Researcher: The target is the alpha-glucosyltransferase N-terminal domain-containing protein from Staphylococcus, possibly just one domain of it. The binder is a 63-residue minibinder.

Target: MLFTITSTLPEVHGGRTKSLLSRIKFLENKLDYKHTILTTNYNPNYPKIEERFIDRGIMNETCKHINIYEWISKGLCYHFPKSSFKKSPKYRKTKIDIKGYRYEIKESTPQIVRYYKDDQYVRYRNFEDIDNGILKFEDFMVPGVKHKIERWEYNEWGYLHKKVVFSKKRNKRLLESFYNSEGNVYCERYFSD

Starting binder: MRKSKTPDIELPNGEKYRAKGILIDEDDDDKIIEFKVEPSSGSSSSNFLASLILAALAFLNSF

Predicted complex (target, then binder):
Amino acid sequence: MLFTITSTLPEVHGGRTKSLLSRIKFLENKLDYKHTILTTNYNPNYPKIEERFIDRGIMNETCKHINIYEWISKGLCYHFPKSSFKKSPKYRKTKIDIKGYRYEIKESTPQIVRYYKDDQYVRYRNFEDIDNGILKFEDFMVPGVKHKIERWEYNEWGYLHKKVVFSKKRNKRLLESFYNSEGNVYCERYFSD
Amino acid sequence: MRKSKTPDIELPNGEKYRAKGILIDEDDDDKIIEFKVEPSSGSSSSNFLASLILAALAFLNSF
């Protein structure tokens, strides 16, 4: 069994990733060296990327890929088993209306809803698909100020996978919290000044 | 010639592993490292995943 460590395995890639995948496929096919790729970046879409690489023949079905967040979360970071991604996981829908809030909709690209409480701008939602309630992320503001204090990020099926806390003064990240399919934090990243 | 390393890995319980790794590619912010890990006694161990983590850290710090 051979292992390869790299930071990222992007779906859209240049010559570096192309050469890596070609080397791995050659070692598997010509020399019968089974391979596992280890990646260290955060990417909630890796199961779909793996499926597309296999379907396009640039990665063998026998080649394994394990991401460090997948390892830490015991596979729960993707919210579904990898086998479920061919069947399309069930979507979580989010309603636009929130009791006690006035909202304004912009149905262009991106699809946006802005929320107001007591005429103060407090919440922003960015939808992947507003008609089906597929939320991409939402921001929480200091009331009446366009500076965000927190962002909640949702995967392509509408499930919460990440929260970000921002510095009030500099709009920079202080903390990232990663959520598994059980709604629990399994990993946190702290940022210093 | 590609750079290579052969760190010896010892777990707290005394189990020993040998790792052999080569640096495939490097840019300013990233390394691609190909490696394998084998028990020094030639027997399989239930702690193989721990040996992989230690080997990965050894290669990332030494290359």

What does the site look like?

Modeller: All structures and outcomes here are computed, and none is measured. The target offers an exposed strand carrying F3 and I5, which pairs with the binder's third strand through binder I33 and F35. On one side, target R16 and R23 meet acidic binder residues. On the other, the binder's helix covers a hydrophobic surface extending to target W71.

Researcher: What does E34D/A56G do to the starting design?

Modeller: It is predicted to be very damaging, leaving no reliable placement for the binder. Binder E34 originally forms a salt bridge with target R23 and touches H35, while helix residue A56 rests against target I5. Both side chains lose a carbon, so either could be responsible.

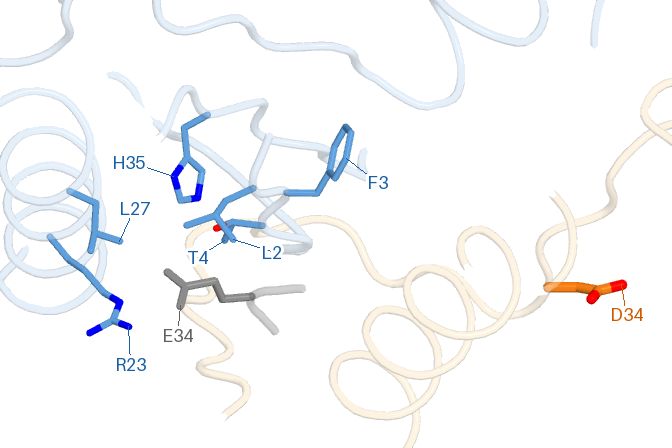
E34D overlaid on the earlier pose near target R23 and H35, with the old side chain gray, the new one orange and target residues blue. In every panel, a dashed line is a polar contact in that particular model; some don't hold up in repeat predictions, and the text doesn't count them.

Researcher: And E34D/L52V?

Modeller: The modelled interaction gets much weaker, and the binding mode becomes uncertain. Binder L52 lies against target F3, and valine is shorter. This pair shares E34D with the previous one, which casts suspicion on that edit without isolating it.

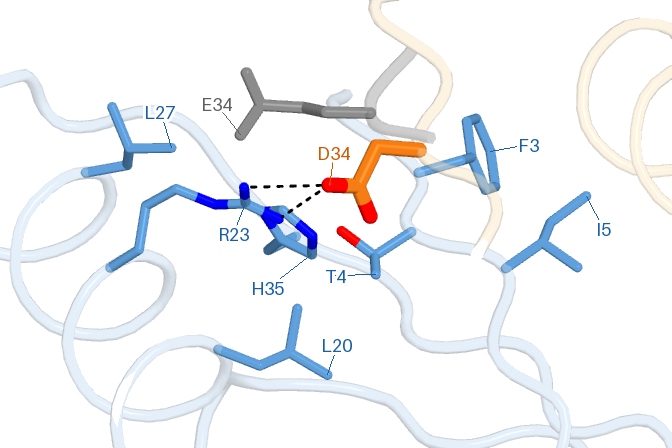
E34D beside target R23, L27 and H35.

Researcher: What about F35Y, on the binder's pairing strand?

Modeller: This edit is computed to be highly unfavorable, with no dependable pose. F35 makes a backbone hydrogen bond with target F3 and nestles among F3, I5 and L38. That greasy pocket probably has neither room nor a partner for a hydroxyl.

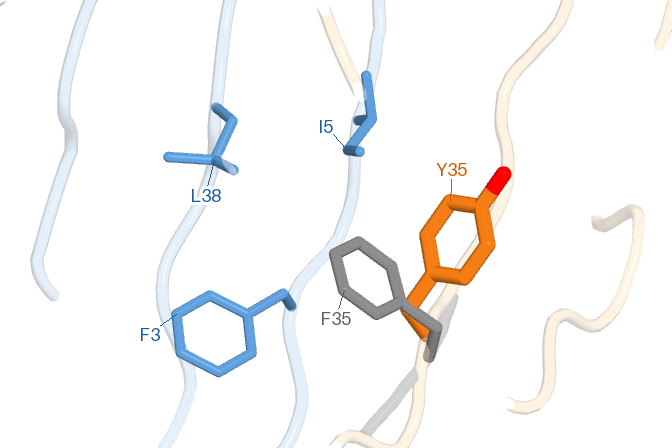
F35Y among target F3, I5 and L38.

Researcher: How does K31Y fare?

Modeller: It is predicted to be severely damaging, and the binder has no clear position. Binder K31 only grazes target I5, T6 and R16, so lost contacts explain little. A rigid ring may fit this end of the strand poorly.

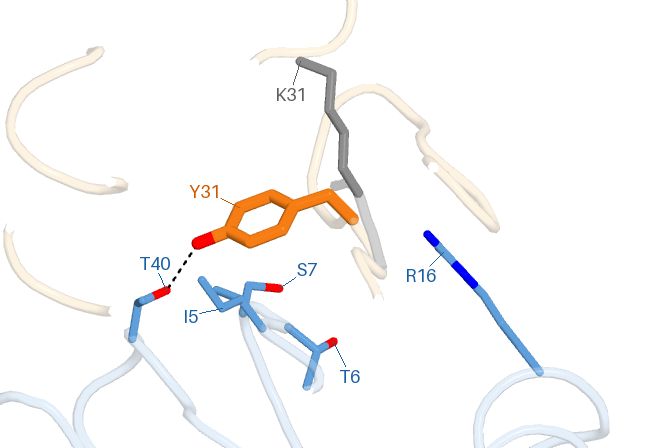
K31Y near target I5, T6 and R16.

Researcher: What happens with R2K/E26R?

Modeller: The modelled interaction weakens sharply, leaving the docking unresolved. Binder R2 sits near the like charge of target R23, and lysine keeps that charge. Binder E26 skims target R16, so arginine there could add repulsion, though the edits are not separated.

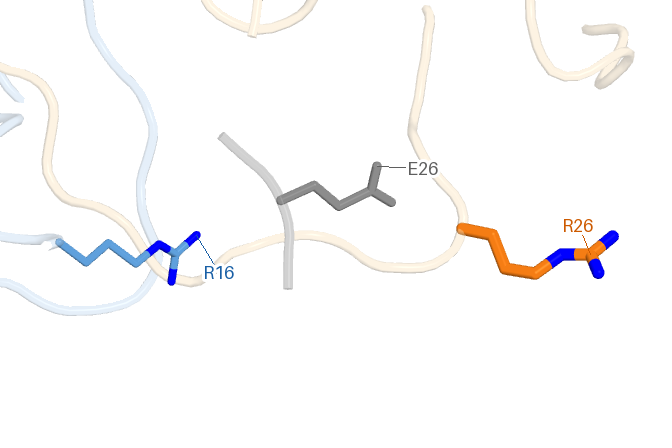
E26R overlaid on the earlier pose, next to target R16.

Researcher: And L49E in the binder's helix?

Modeller: It is computed to be unfavorable. L49 leans on target W71, whereas the glutamate touches target I66 instead. Giving up hydrophobic contact with the indole ring plausibly accounts for the loss.

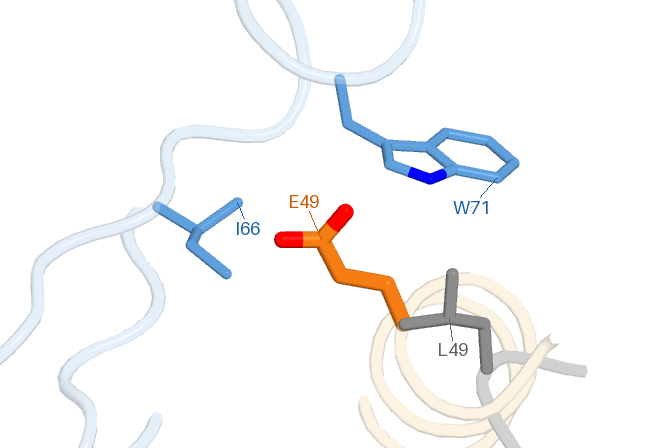
L49E with target I66 and W71.

Researcher: What does L52I do?

Modeller: The modelled interaction gets stronger, and this design becomes the running best. Both side chains contact target F3, so the contacts do not explain the gain. Isoleucine may simply fit the ring differently.

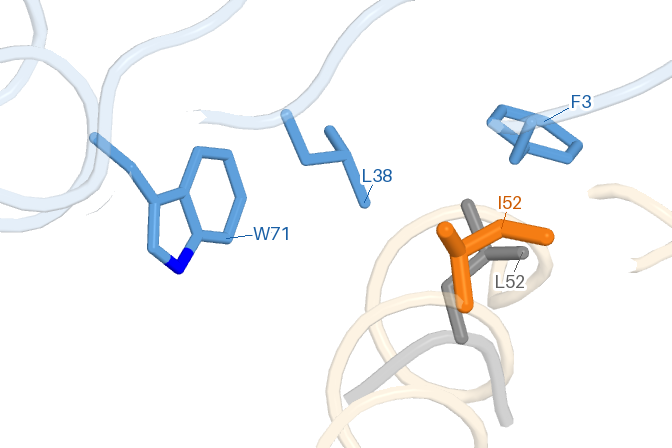
L52I near target F3, L38 and W71.

Researcher: On that background, what about D27S/L49E/A56G?

Modeller: The combination is predicted to be advantageous and is carried forward. Binder S27 gives up a salt bridge with target R16, and G56, like the alanine, only brushes target I5. E49 now touches target I66 and W71 and hydrogen-bonds to W71, while binder I52 gains target L38. Since L49E alone was unfavorable earlier, its effect may depend on its surroundings, and no single edit can take the credit.

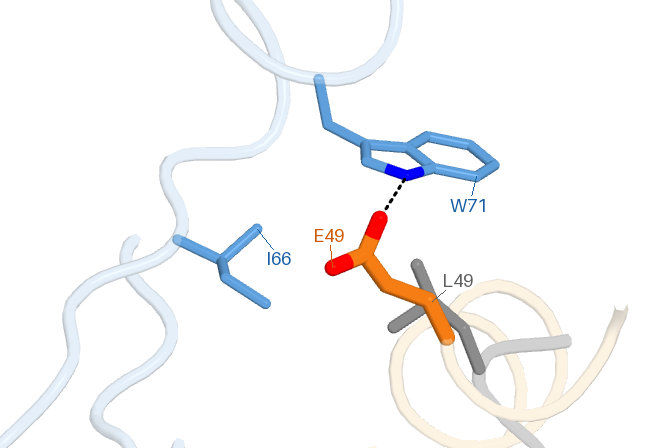
L49E beside target I66 and W71.

Researcher: How about F48V/E49V/I53V?

Modeller: The modelled interaction gets far weaker. In the binder's helix, V48 loses target F3, V49 cannot hydrogen-bond to target W71, and V53 keeps W71 but loses I68. Binder V37 picks up F3, but the shortened side chains apparently cover this surface too thinly.

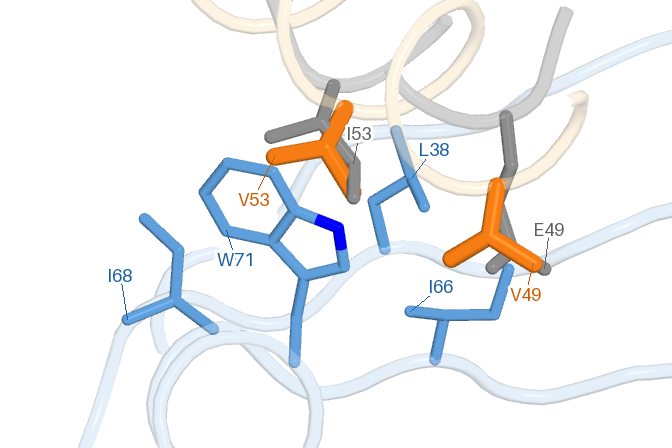
I53V and E49V facing target L38, I66, I68 and W71.

Researcher: And R2S/I24V/E34Y?

Modeller: That design is computed to be strongly unfavorable and has no trustworthy pose. All three binder positions adjoin target R23. Removing R2's like charge ought to help, but I24's contact may shrink and tyrosine cannot make E34's salt bridge.

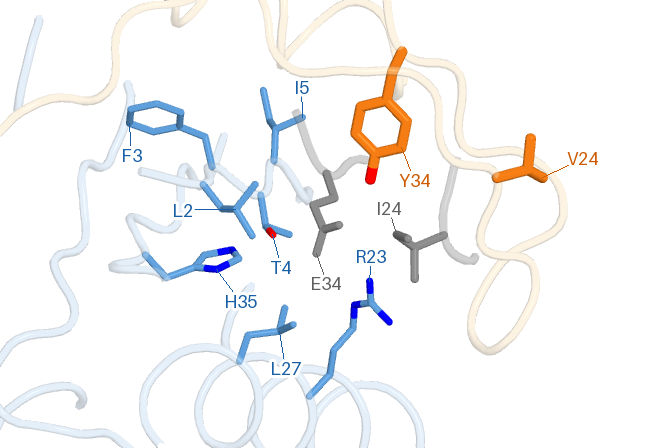
E34Y and I24V overlaid on the earlier pose around target R23, L27 and H35.

Researcher: What does E34D do alone?

Modeller: It is predicted to be very damaging, again without a settled placement. Aspartate keeps the charge but may be too short to bridge comfortably to target R23. This edit could be enough to explain both earlier pairs containing it.

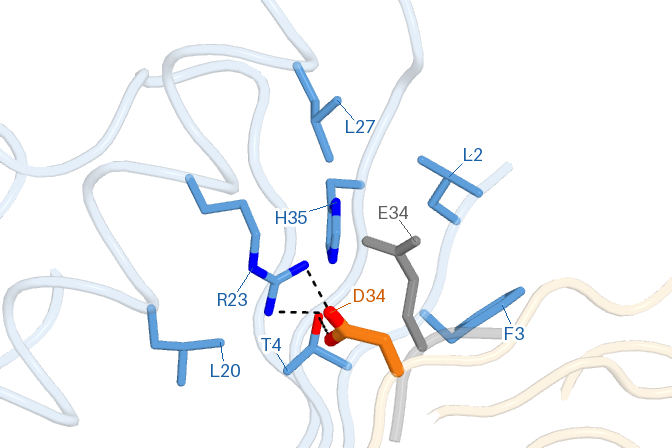
E34D with target T4, R23 and H35.

Researcher: What about I32V/E49Q/G56M?

Modeller: The modelled interaction is much weaker. Binder V32 keeps target L20 but loses R16, and Q49 retains only a faint contact with target W71, without the hydrogen bond. M56 reaches target I5, L38 and I68, while binder I52 loses L38. Methionine may crowd the helix, though its share is unknown.

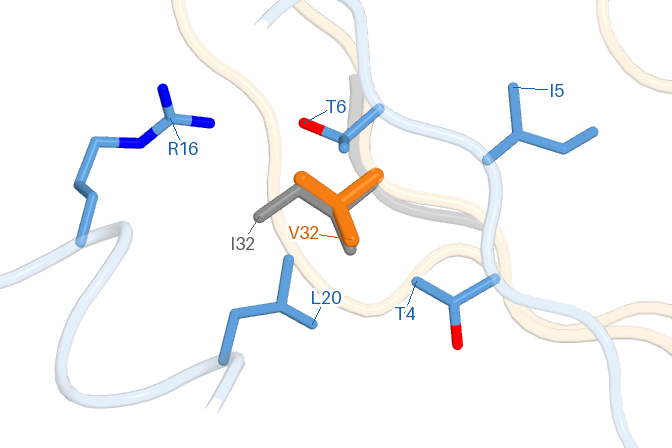
I32V near target R16 and L20.

Researcher: And S40I/I52V?

Modeller: The pair is computed to be favorable and becomes the running best. Binder loop position 40 has no consistent target contact either way, and V52 keeps target F3 while losing L38. The contacts offer no explanation for the gain.

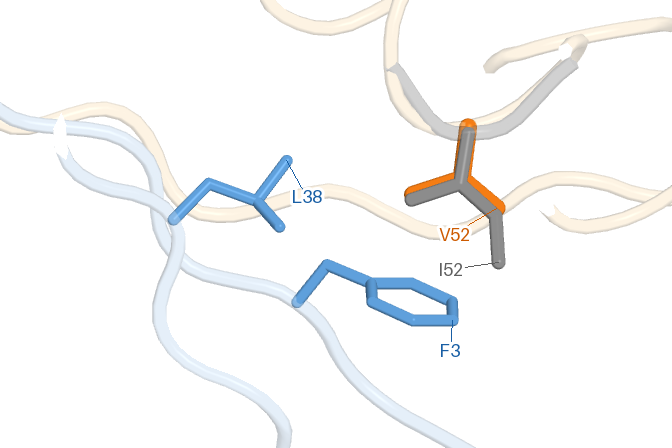
I52V beside target F3 and L38.

Researcher: How does D30N compare?

Modeller: It is predicted to be tolerated, with essentially no change, so the running best keeps D30. Asparagine preserves the hydrogen bonds to target T6 and S7 but loses the contacts with R16. That suggests hydrogen bonding matters more here than charge.

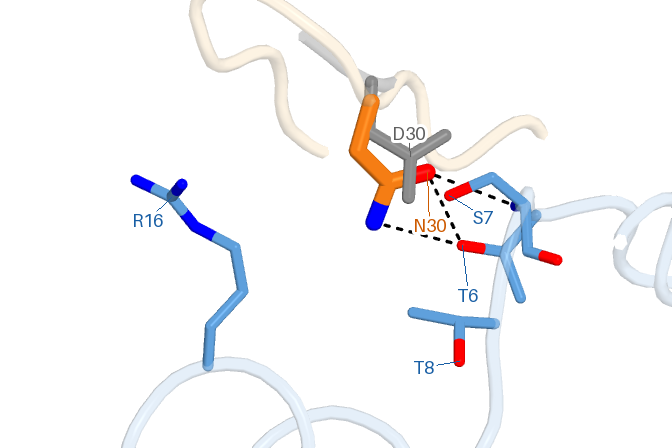
D30N with target T6, S7, T8 and R16.

Researcher: What does I33L do?

Modeller: The modelled interaction weakens greatly. Binder L33 keeps the backbone pairing with target I5 and adds packing there. However, hydrogen bonds vanish between binder D30 and target R16, K31 and target T6, and E49 and target W71. Leucine favors strands less than isoleucine does and may shift the pairing.

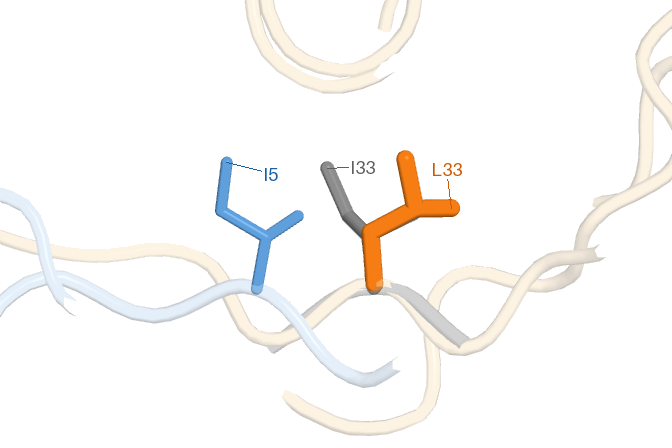
I33L against target I5.

Researcher: And E34V?

Modeller: This edit is computed to be unfavorable. The salt bridge with target R23 disappears, and valine only skims target F3, T4 and H35. It costs less than aspartate did on an earlier background, perhaps because valine suits a strand.

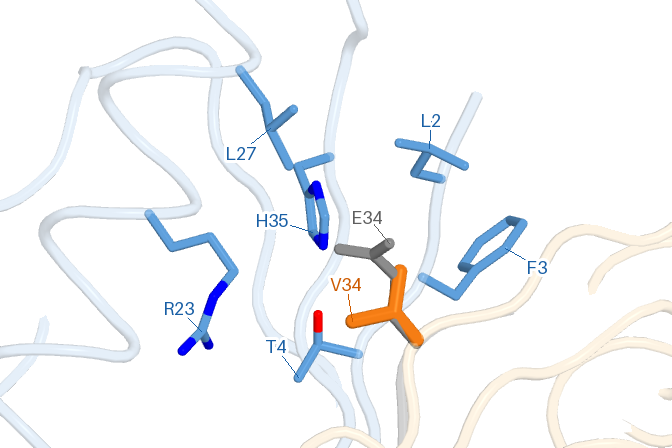
E34V near target F3, T4, R23 and H35.

Researcher: What about I24D/F35V/I53Y?

Modeller: It is predicted to be highly damaging, with no credible binding mode. Binder I24 lies along target R23, F35 fills the pocket at target F3, I5 and L38, and I53 meets target L38, I68 and W71. Valine may underfill that pocket and tyrosine may crowd the helix, but the effects cannot be separated.

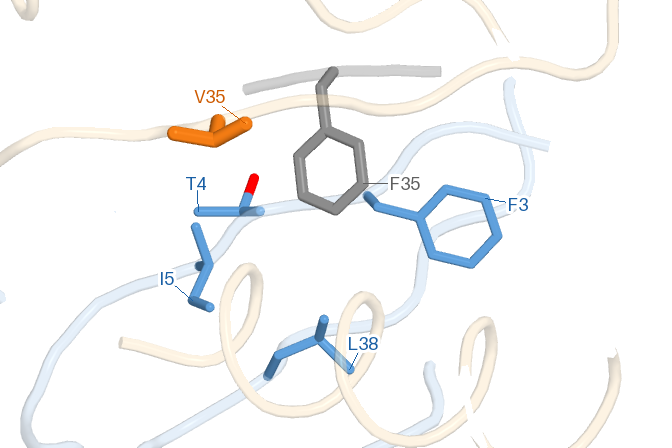
F35V overlaid on the earlier pose among target F3, I5 and L38.

Researcher: How does G56Y fare?

Modeller: The modelled interaction gets far weaker. Tyrosine makes fuller contact with target I5, yet binder K31 loses its backbone hydrogen bond to target T6. The ring may wedge against the paired strands.

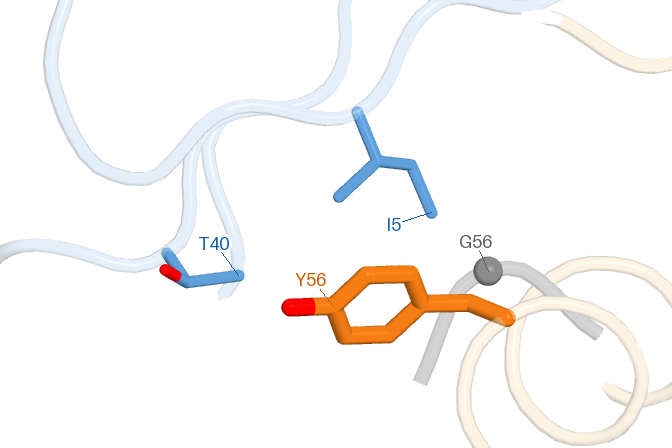
G56Y near target I5 and T40.

Researcher: Which design is best overall?

Modeller: It is the one carrying D27S/S40I/L49E/L52V/A56G, whose modelled interaction is far stronger than the start's, with a confidently predicted interface.

Final binder: MRKSKTPDIELPNGEKYRAKGILIDESDDDKIIEFKVEPISGSSSSNFEASVILAGLAFLNSF

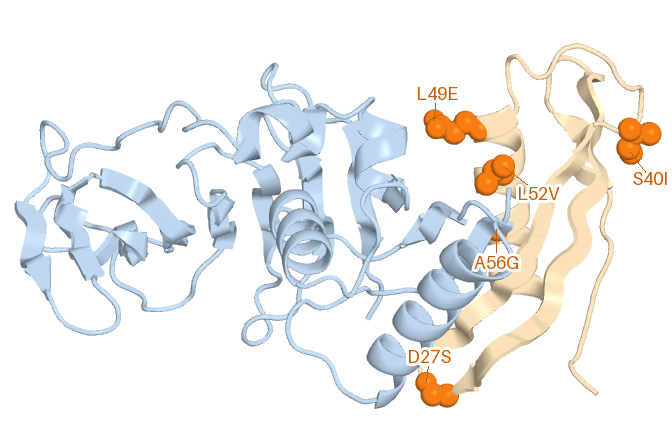
The final complex, with the target pale blue, the binder pale orange and side chains that differ from the start as orange spheres.

Researcher: So what does this target want from a binder?

Modeller: The predictions favor a strand paired with target F3 and I5, with isoleucine at binder 33 and phenylalanine at 35. They favor glutamate at binder 34 to reach target R23, and a hydrogen-bonding aspartate or asparagine at 30 for target T6 and S7. Binder D25 and I32 also hold target R16.

In the helix, the best design covers target F3 with F48 and a beta-branched residue at 52, and meets target W71 with I53 and E49, although that glutamate appears only helpful in combination, if at all. Position 56 seems best kept small. The predictions argue against shortening or neutralizing binder E34, leucine at 33, tyrosine at 31, 35 or 56, and trimming several helix contacts at once.